Editing a nanobody against the endonuclease VapC

A glutamate flanked by isoleucines stood out on one helix of the target, placing a negative charge amid greasy side chains where two loops of the starting nanobody met. The target was the tRNA(fMet)-specific endonuclease VapC from Methanobrevibacter. All structures and outcomes here were computed with a model, so they are plausible predictions that no measurement has confirmed.

Target sequence: MSKPYFLDTSFIIAYAIATDNHHIKTEHLEDIILNNPCHINNGILNECITVSYNKTKSLKISQEVYYIIIDNFKILNEYNIVNYNAKTMDLFNKHNGKLSFTDSGIITTMKENNIFDLLTFDTQFKKENSINVIDK

Starting nanobody: QVQLVESGGGLVQPGGSLRLSCAASGSTSPPTSTGWYRQAPGEQRESVASMTYNGQTDYADSVKGRFTISRDNAKNTVALQMNSLKPEDTAVYYCHALGRHRLRILEYWGQGTQVTVSS

Predicted starting complex, target first:
């Protein structure tokens, strides 16, 4: 029985790009990605493309990241969530800005879609008790 | 492990032609992208020509109509036919490939081959 997972930029870049500092940590998490439905939102798509280019200076690698995402992950449209911005601003305030607005939007998107497991290497997410951080 | 080895570089007069070849060894699957970059002395490395898995090509504006990339999947080779060569085409030319293992991106570079266009 599969269960839904959410991915953030830190995890996706670490998994896809061998030169990332966290690449090796993704080895034991690969089965999760291959065997379960994986989700992102539009904010994460936008961030992955920009970060992959800034990290590699390669449009070809950024294009590969784009197609990996489009072909294998489901993109949840956070702007279909009623009061998305207000809910996200509440989370941003709850965490005193230590989670970015984009990262706070991940939590909003996860809660509204009943997804509770997040693959990330950003330890700030561990302060949010409504989600389970998977980094090993 | 994949290794890329270029050949076919050399000295040629303006207006001449050269054919570069890149042989891949150790590969078990076709690349998602393959192509050629070049770097002239004191300059940044730039993309020259590329080809995707499904055969879509892209060329730098400075070489369109003069250079043609082609691929032989049975031999794991990619070639760059360079016609109407100009002194500004003088550079080290590098073979480049992207592959995937599962959802991981693998990047490979050749050692480079010198192309010199002068009289």
């Amino acid at each position: 029985m599969s269960k839904p997972y959410f991915l953030d930029t830190s995890f996706i870049i670490a998994y896809a790009i061998a030169t990332d500092n966290h690449h090796i940590k993704t080895e034991h998490l690969e089965d999760i990605i291959l065997n379960n439905p994986c989700h992102i939102n539009n904010g994460i798509l936008n961030e992955c493309i920009t970060v992959s280019y800034n990290k590699t200076k390669s449009l070809k690698i950024s294009q590969e990241v784009y197609y990996i995402i489009i072909d294998n992950f489901k993109i949840l449209n956070e702007y279909n969530i009623v009061n998305y911005n207000a809910k996200t601003m509440d989370l941003f305030n709850k965490h005193n800005g230590k989670l970015s607005f984009t990262d706070s939007g991940i939590i909003t998107t996860m809660k509204e879609n009943n997804i509770f497991d997040l693959l990330t290497f950003d330890t700030q997410f561990k302060k949010e008790n409504s989600i389970n951080v998977i980094d090993k | 492990q994949v290794q890329l080895v270029e050949s076919g570089g050399g000295l040629v007069q303006p207006g001449g032609s050269l054919r570069l070849s890149c042989a891949a060894s150790g590969s078990t699957s076709p690349p998602t992208s393959t192509g050629w970059y070049r770097q002239a002395p004191g300059e940044q490395r730039e993309s020259v020509a590329s080809m995707t898995y499904n055969g879509q090509t892209d060329y730098a504006d400075s070489v369109k109509g003069r250079f043609t990339i082609s691929r032989d999947n049975a031999k794991n080779t990619v070639a760059l036919q360079m016609n109407s060569l100009k002194p500004e085409d003088t550079a080290v030319y590098y073979c480049h490939a992207l592959g995937r293992h599962r959802l991981r991106i693998l990047e490979y570079w050749g050692q480079g081959t010198q192309v010199t266009v002068s009289s």

Numbering runs sequentially along each chain, without an antibody scheme. Each variant was made from, and compared with, the best design so far, called the parent. Edits were always to the binder.

The first variant combined S50N, L98P and R104E. In CDR2, S50 had grazed the target's K60. In CDR3, L98 had rested on target K60 and I61, while R104 had lain against Y15, hydrogen-bonded to H23 and T26, and formed a salt bridge with E30. The variant ranked far worse, and the model could not place it reliably. A glutamate facing target E30 would probably be repelled, and proline could distort the base of the loop, but no edit was tested alone.

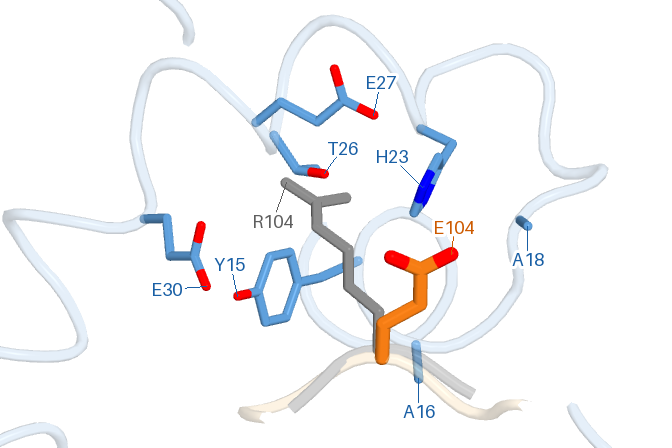
R104E is shown with the old side chain in gray, the new one in orange, and target residues including Y15, H23, T26 and E30 in blue. Throughout, dashed lines are the polar contacts of just the one model drawn; a bond that most other predictions lack is treated as absent in the text.

S50Y, R100S and R104L came next, revisiting two of those positions and replacing R100, which had paired with the target's E64 and leaned on I68. This variant was predicted to bind worse. Y50 lay against target K60, S100 found no lasting partner, and L104 settled on target A16, I17, A18 and H23. The binder's Y53 and R102 gained contacts too, but these apparently did not make up for the arginines' lost polar bonds.

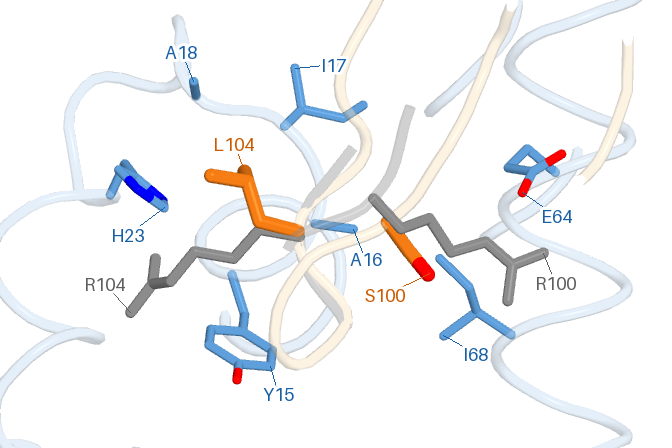
R104L and R100S are shown near target Y15, A16, H23, E64 and I68.

Another variant paired L98F, over target K60 and I61, with I105L. I105 had nestled against target A16, E64 and I68, its backbone hydrogen-bonded to that of A16. The pair ranked far worse and gave no dependable complex. Both edits kept a hydrophobic side chain, which suggests that shape mattered at one or both positions.

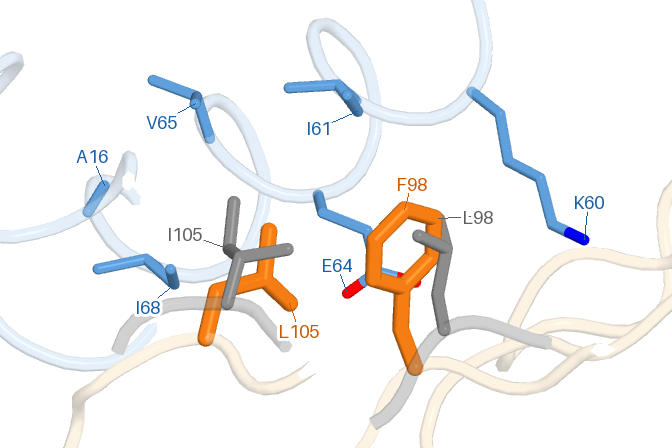
I105L and L98F are shown with target A16, K60, I61, E64 and I68.

S33H, L98D and R102E were tried together. S33 in CDR1 had only brushed target K60, on which L98 rested, and R102 had reached across target L34 and paired with E30. Predicted binding was far worse, with no trustworthy placement. Likely causes were an acid beside the target's hydrophobic I61 and a like charge facing its E30.

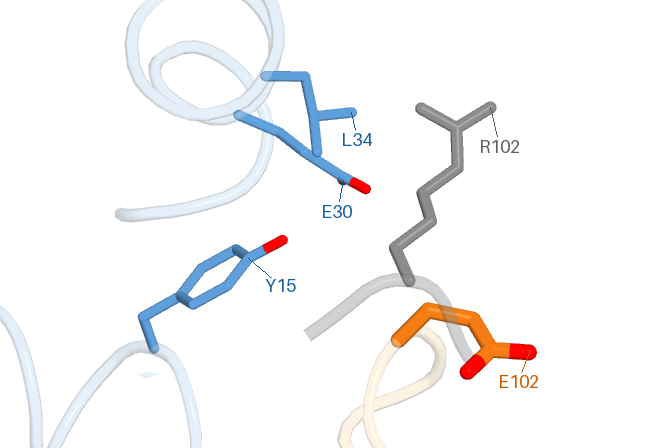
R102E is laid onto the parent's pose beside target Y15, E30 and L34.

L103A and R104Y changed neighbors in CDR3. L103 had sat among target Y15, I68, N72 and F73, and R104 had bonded to target H23, T26 and E30. The variant ranked far worse, and its position on the target was uncertain. Tyrosine could not have kept the salt bridge, although its share of the loss could not be separated from alanine's.

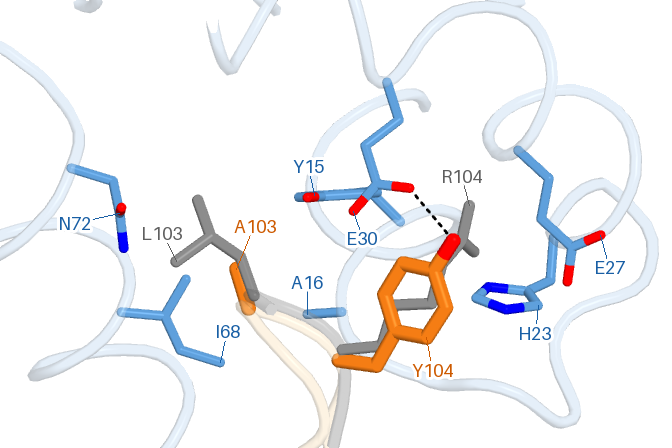
R104Y and L103A are shown among target Y15, H23, E30, I68 and N72.

Still working from the starting design, the next variant carried S33E, N54D and R100S. S33 had skimmed target K60, N54 had made no steady contact, and R100 had engaged target E64 and I68. This combination ranked better and became the parent. E33 now lay against target K60, D54 stayed free, and S100 only grazed the arginine's former partners. The binder's R102 gained a backbone hydrogen bond to target Y15, its L103 traded Y15 for L34, and its R104 lost the hydrogen bond to H23. An acid near the target's lysine may have helped, but the credit belonged to the whole set.

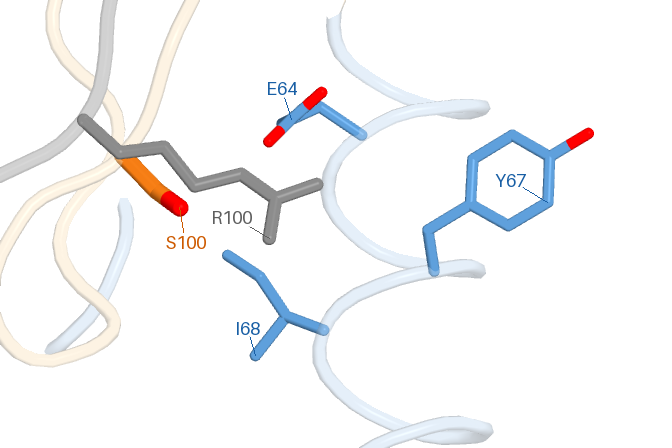
R100S is shown beside target E64, Y67 and I68.

T52N and Y53R then altered two CDR2 residues that had no steady hold on the target. The result was predicted to bind better, and both edits were carried forward. R53 lay along target Y67 and formed a salt bridge with D71, while N52 lightly touched Q63 and Y67. The binder's T32 shifted its packing from target E64 to Y67, and its L103 regained Y15. Arginine plausibly suited this spot because its long stem can cover an aromatic ring while its charged tip reaches an acid.

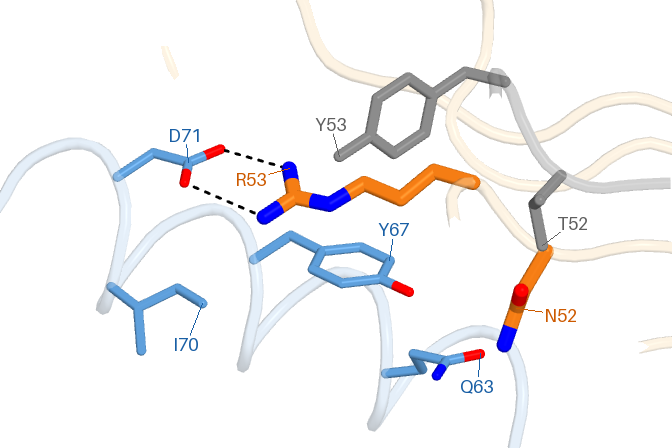
Y53R and T52N are shown with target Q63, Y67, I70 and D71.

R53F and L103H replaced that arginine, on target Y67 and D71, and the leucine lying among target Y15, L34, N72 and F73. The variant ranked far worse, and no convincing complex emerged. Phenylalanine could not pair with the target's aspartate, and polar histidine may have fitted poorly in a largely hydrophobic patch. Either could have been responsible.

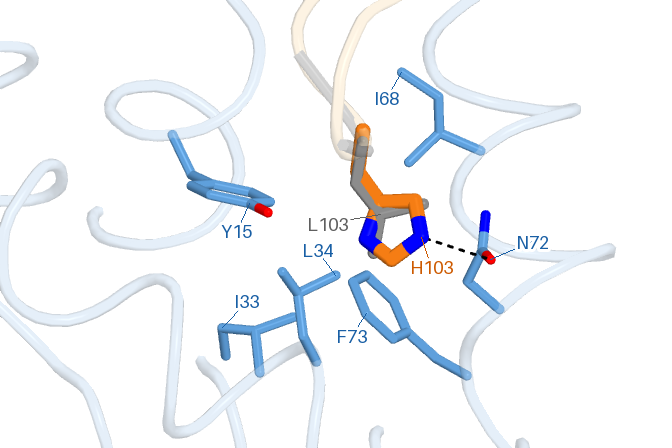
L103H is shown among target Y15, L34, N72 and F73.

E33T was a single edit to a glutamate that, in the current parent, touched target K60 and formed a salt bridge with it. It ranked better and gave the new parent. T33 hydrogen-bonded to target Q63, and the binder's N52 also settled against Q63 and bonded to it. The short, neutral side chain seemed to let CDR1 and CDR2 share that glutamine, an arrangement evidently worth more here than the charge pair.

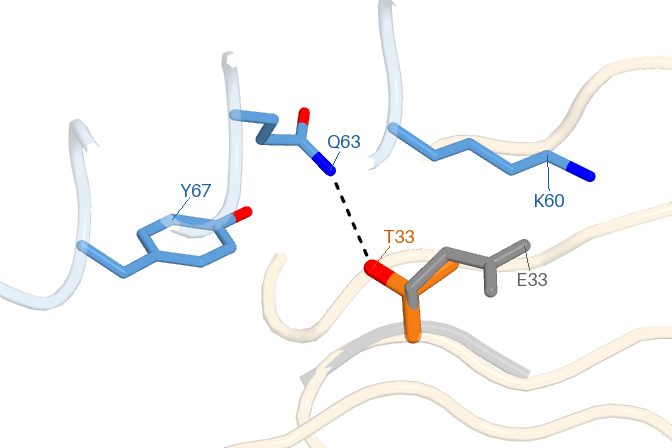
E33T is shown near target K60, Q63 and Y67.

Q56V changed a CDR2 residue with no regular target contact. The ranking was about the same, so the parent was kept. V56 made no steady contact either, which probably explains the indifference, although the binder's N52 picked up a hydrogen bond to target Y67.

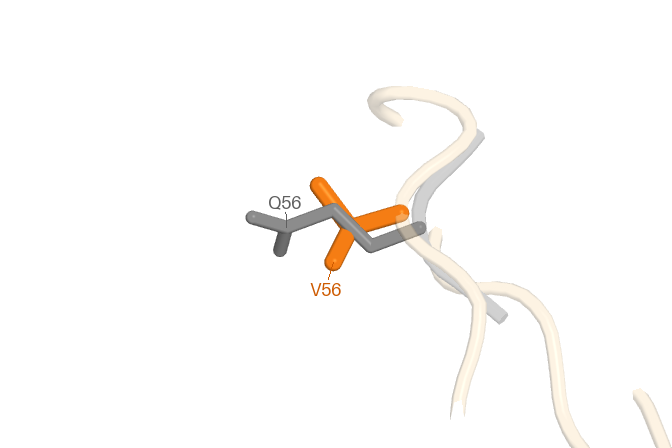
Q56V is shown with no target residue close enough to draw.

G99H, S100Y and I105K all fell in CDR3. G99 had brushed target E64, S100 had rested on I68, and I105 had contacted A16, I61, E64 and I68. The variant was predicted to bind far worse and could not be placed with confidence. Large rings at two small positions may have crowded the helix, and lysine would have brought a charge onto a mostly greasy surface.

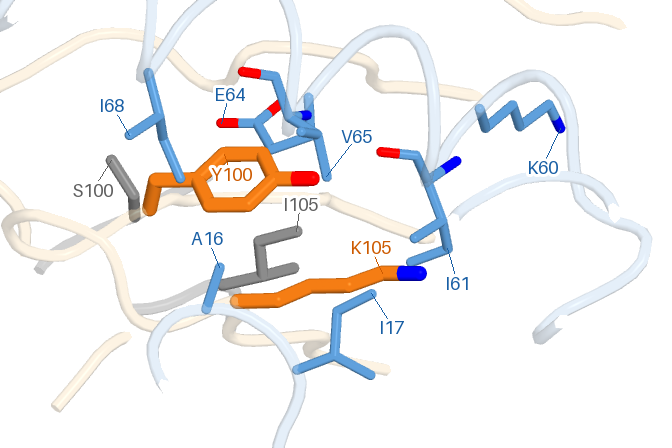
I105K and S100Y are laid onto the parent's pose near target A16, I61, E64 and I68.

I105N changed only that isoleucine, with its side-chain packing and its backbone bond to target A16. It ranked far worse, leaving no reliable binding arrangement. Asparagine is similar in size and has the same backbone, so the hydrophobic side chain was probably what held this stretch of loop in place.

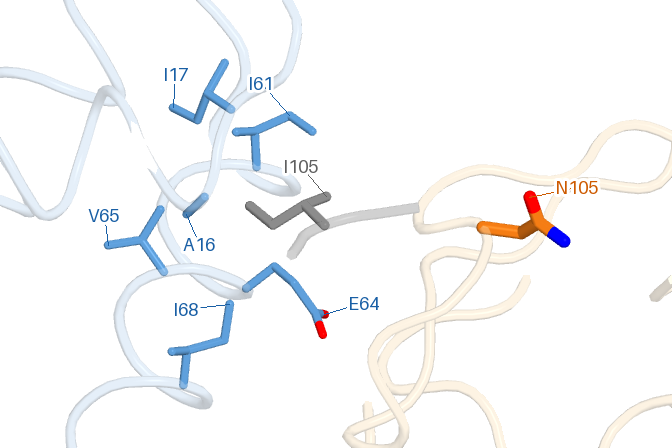
I105N is laid onto the parent's pose near target A16, I61, V65 and I68.

P31K and L103M altered a CDR1 proline with no stable contact and the leucine on target Y15, L34, N72 and F73. Predicted binding was essentially unchanged, and neither edit was kept. K31 stayed free, while M103 retained the leucine's partners and added target I33 and I68. The binder's N52 lost its hold on target Q63, which may have offset the wider packing.

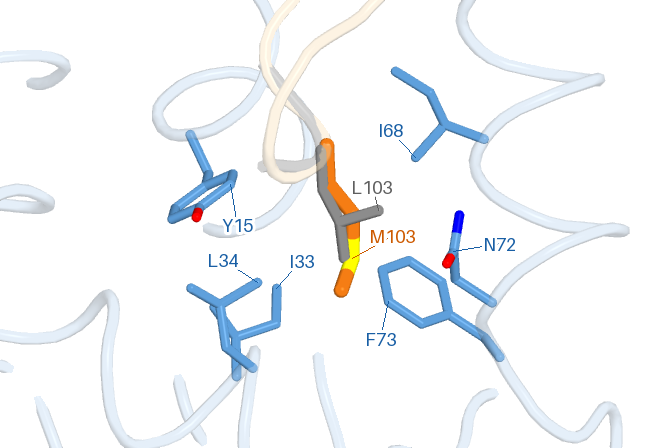
L103M is shown among target Y15, I33, L34, I68, N72 and F73.

T32S and L103G trimmed T32, which had hydrogen-bonded to target E64 and leaned on Y67, and removed the same leucine's side chain. The variant ranked about level with the parent, which stayed. S32 preserved both contacts, whereas G103 only skimmed the target. The binder's N52 switched from target Q63 to Y67, and the backbone of its S100 bonded to E64. Such adjustments may have compensated, but L103 seemed less essential than its contacts implied. Lost bulk alone was therefore an unlikely explanation for the earlier variant containing L103A.

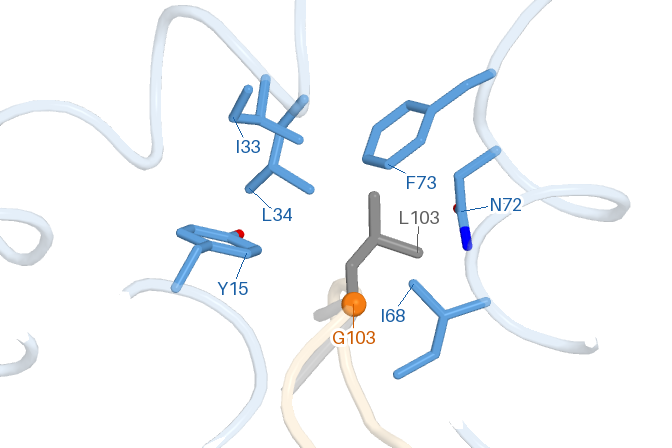
L103G is shown beside target Y15, L34, I68, N72 and F73.

R53M exchanged the arginine on target Y67 and D71 for a long, uncharged side chain. Binding was predicted to be far worse. M53 held no steady contact, the binder's T32 left target Y67, and its N52 left Q63, although S100 gained a hydrogen bond to E64. The salt bridge had probably steadied the neighboring contacts as well.

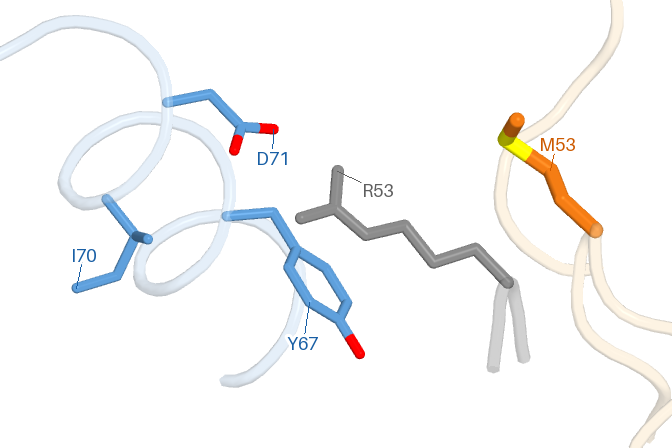
R53M is shown with target Y67, I70 and D71.

The best design overall was the parent produced by E33T. It differed from the start by S33T, T52N, Y53R, N54D and R100S, ranked far better than the start, and had a confidently predicted interface.

Final nanobody: QVQLVESGGGLVQPGGSLRLSCAASGSTSPPTTTGWYRQAPGEQRESVASMNRDGQTDYADSVKGRFTISRDNAKNTVALQMNSLKPEDTAVYYCHALGSHRLRILEYWGQGTQVTVSS

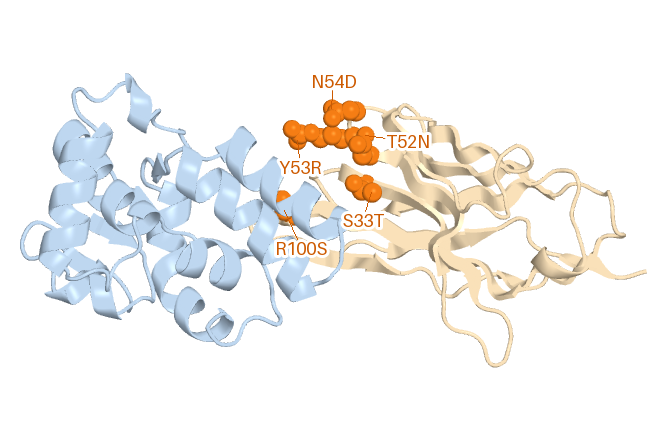
The whole final complex is shown with the target in pale blue, the binder in pale orange, and side chains that differ from the start as orange spheres.

Against this target, the predictions favored a hydrophobic center with polar bonds on either side. Single edits gave the clearest support to the binder's I105, seated among target A16, I61, E64 and I68, and to its R53, lying on target Y67 and paired with D71. They also favored threonine over glutamate at binder position 33, where it joined N52 in bonding to target Q63. A small hydroxyl side chain at binder position 32 served target E64, while framework residues Y37 and S47 bonded to target K60.

With less certainty, because they were only edited in combinations, the predictions favored keeping the binder's L98 on target K60 and I61, and its R102 and R104 around target E30. Binder position 100 managed with serine, and positions 31, 56 and 103 tolerated some change without gain. The things to avoid were a polar residue at 105, loss of the charge at 53, and probably acids facing target E30, replacement of L98 or R104, and bulky rings at 99 and 100.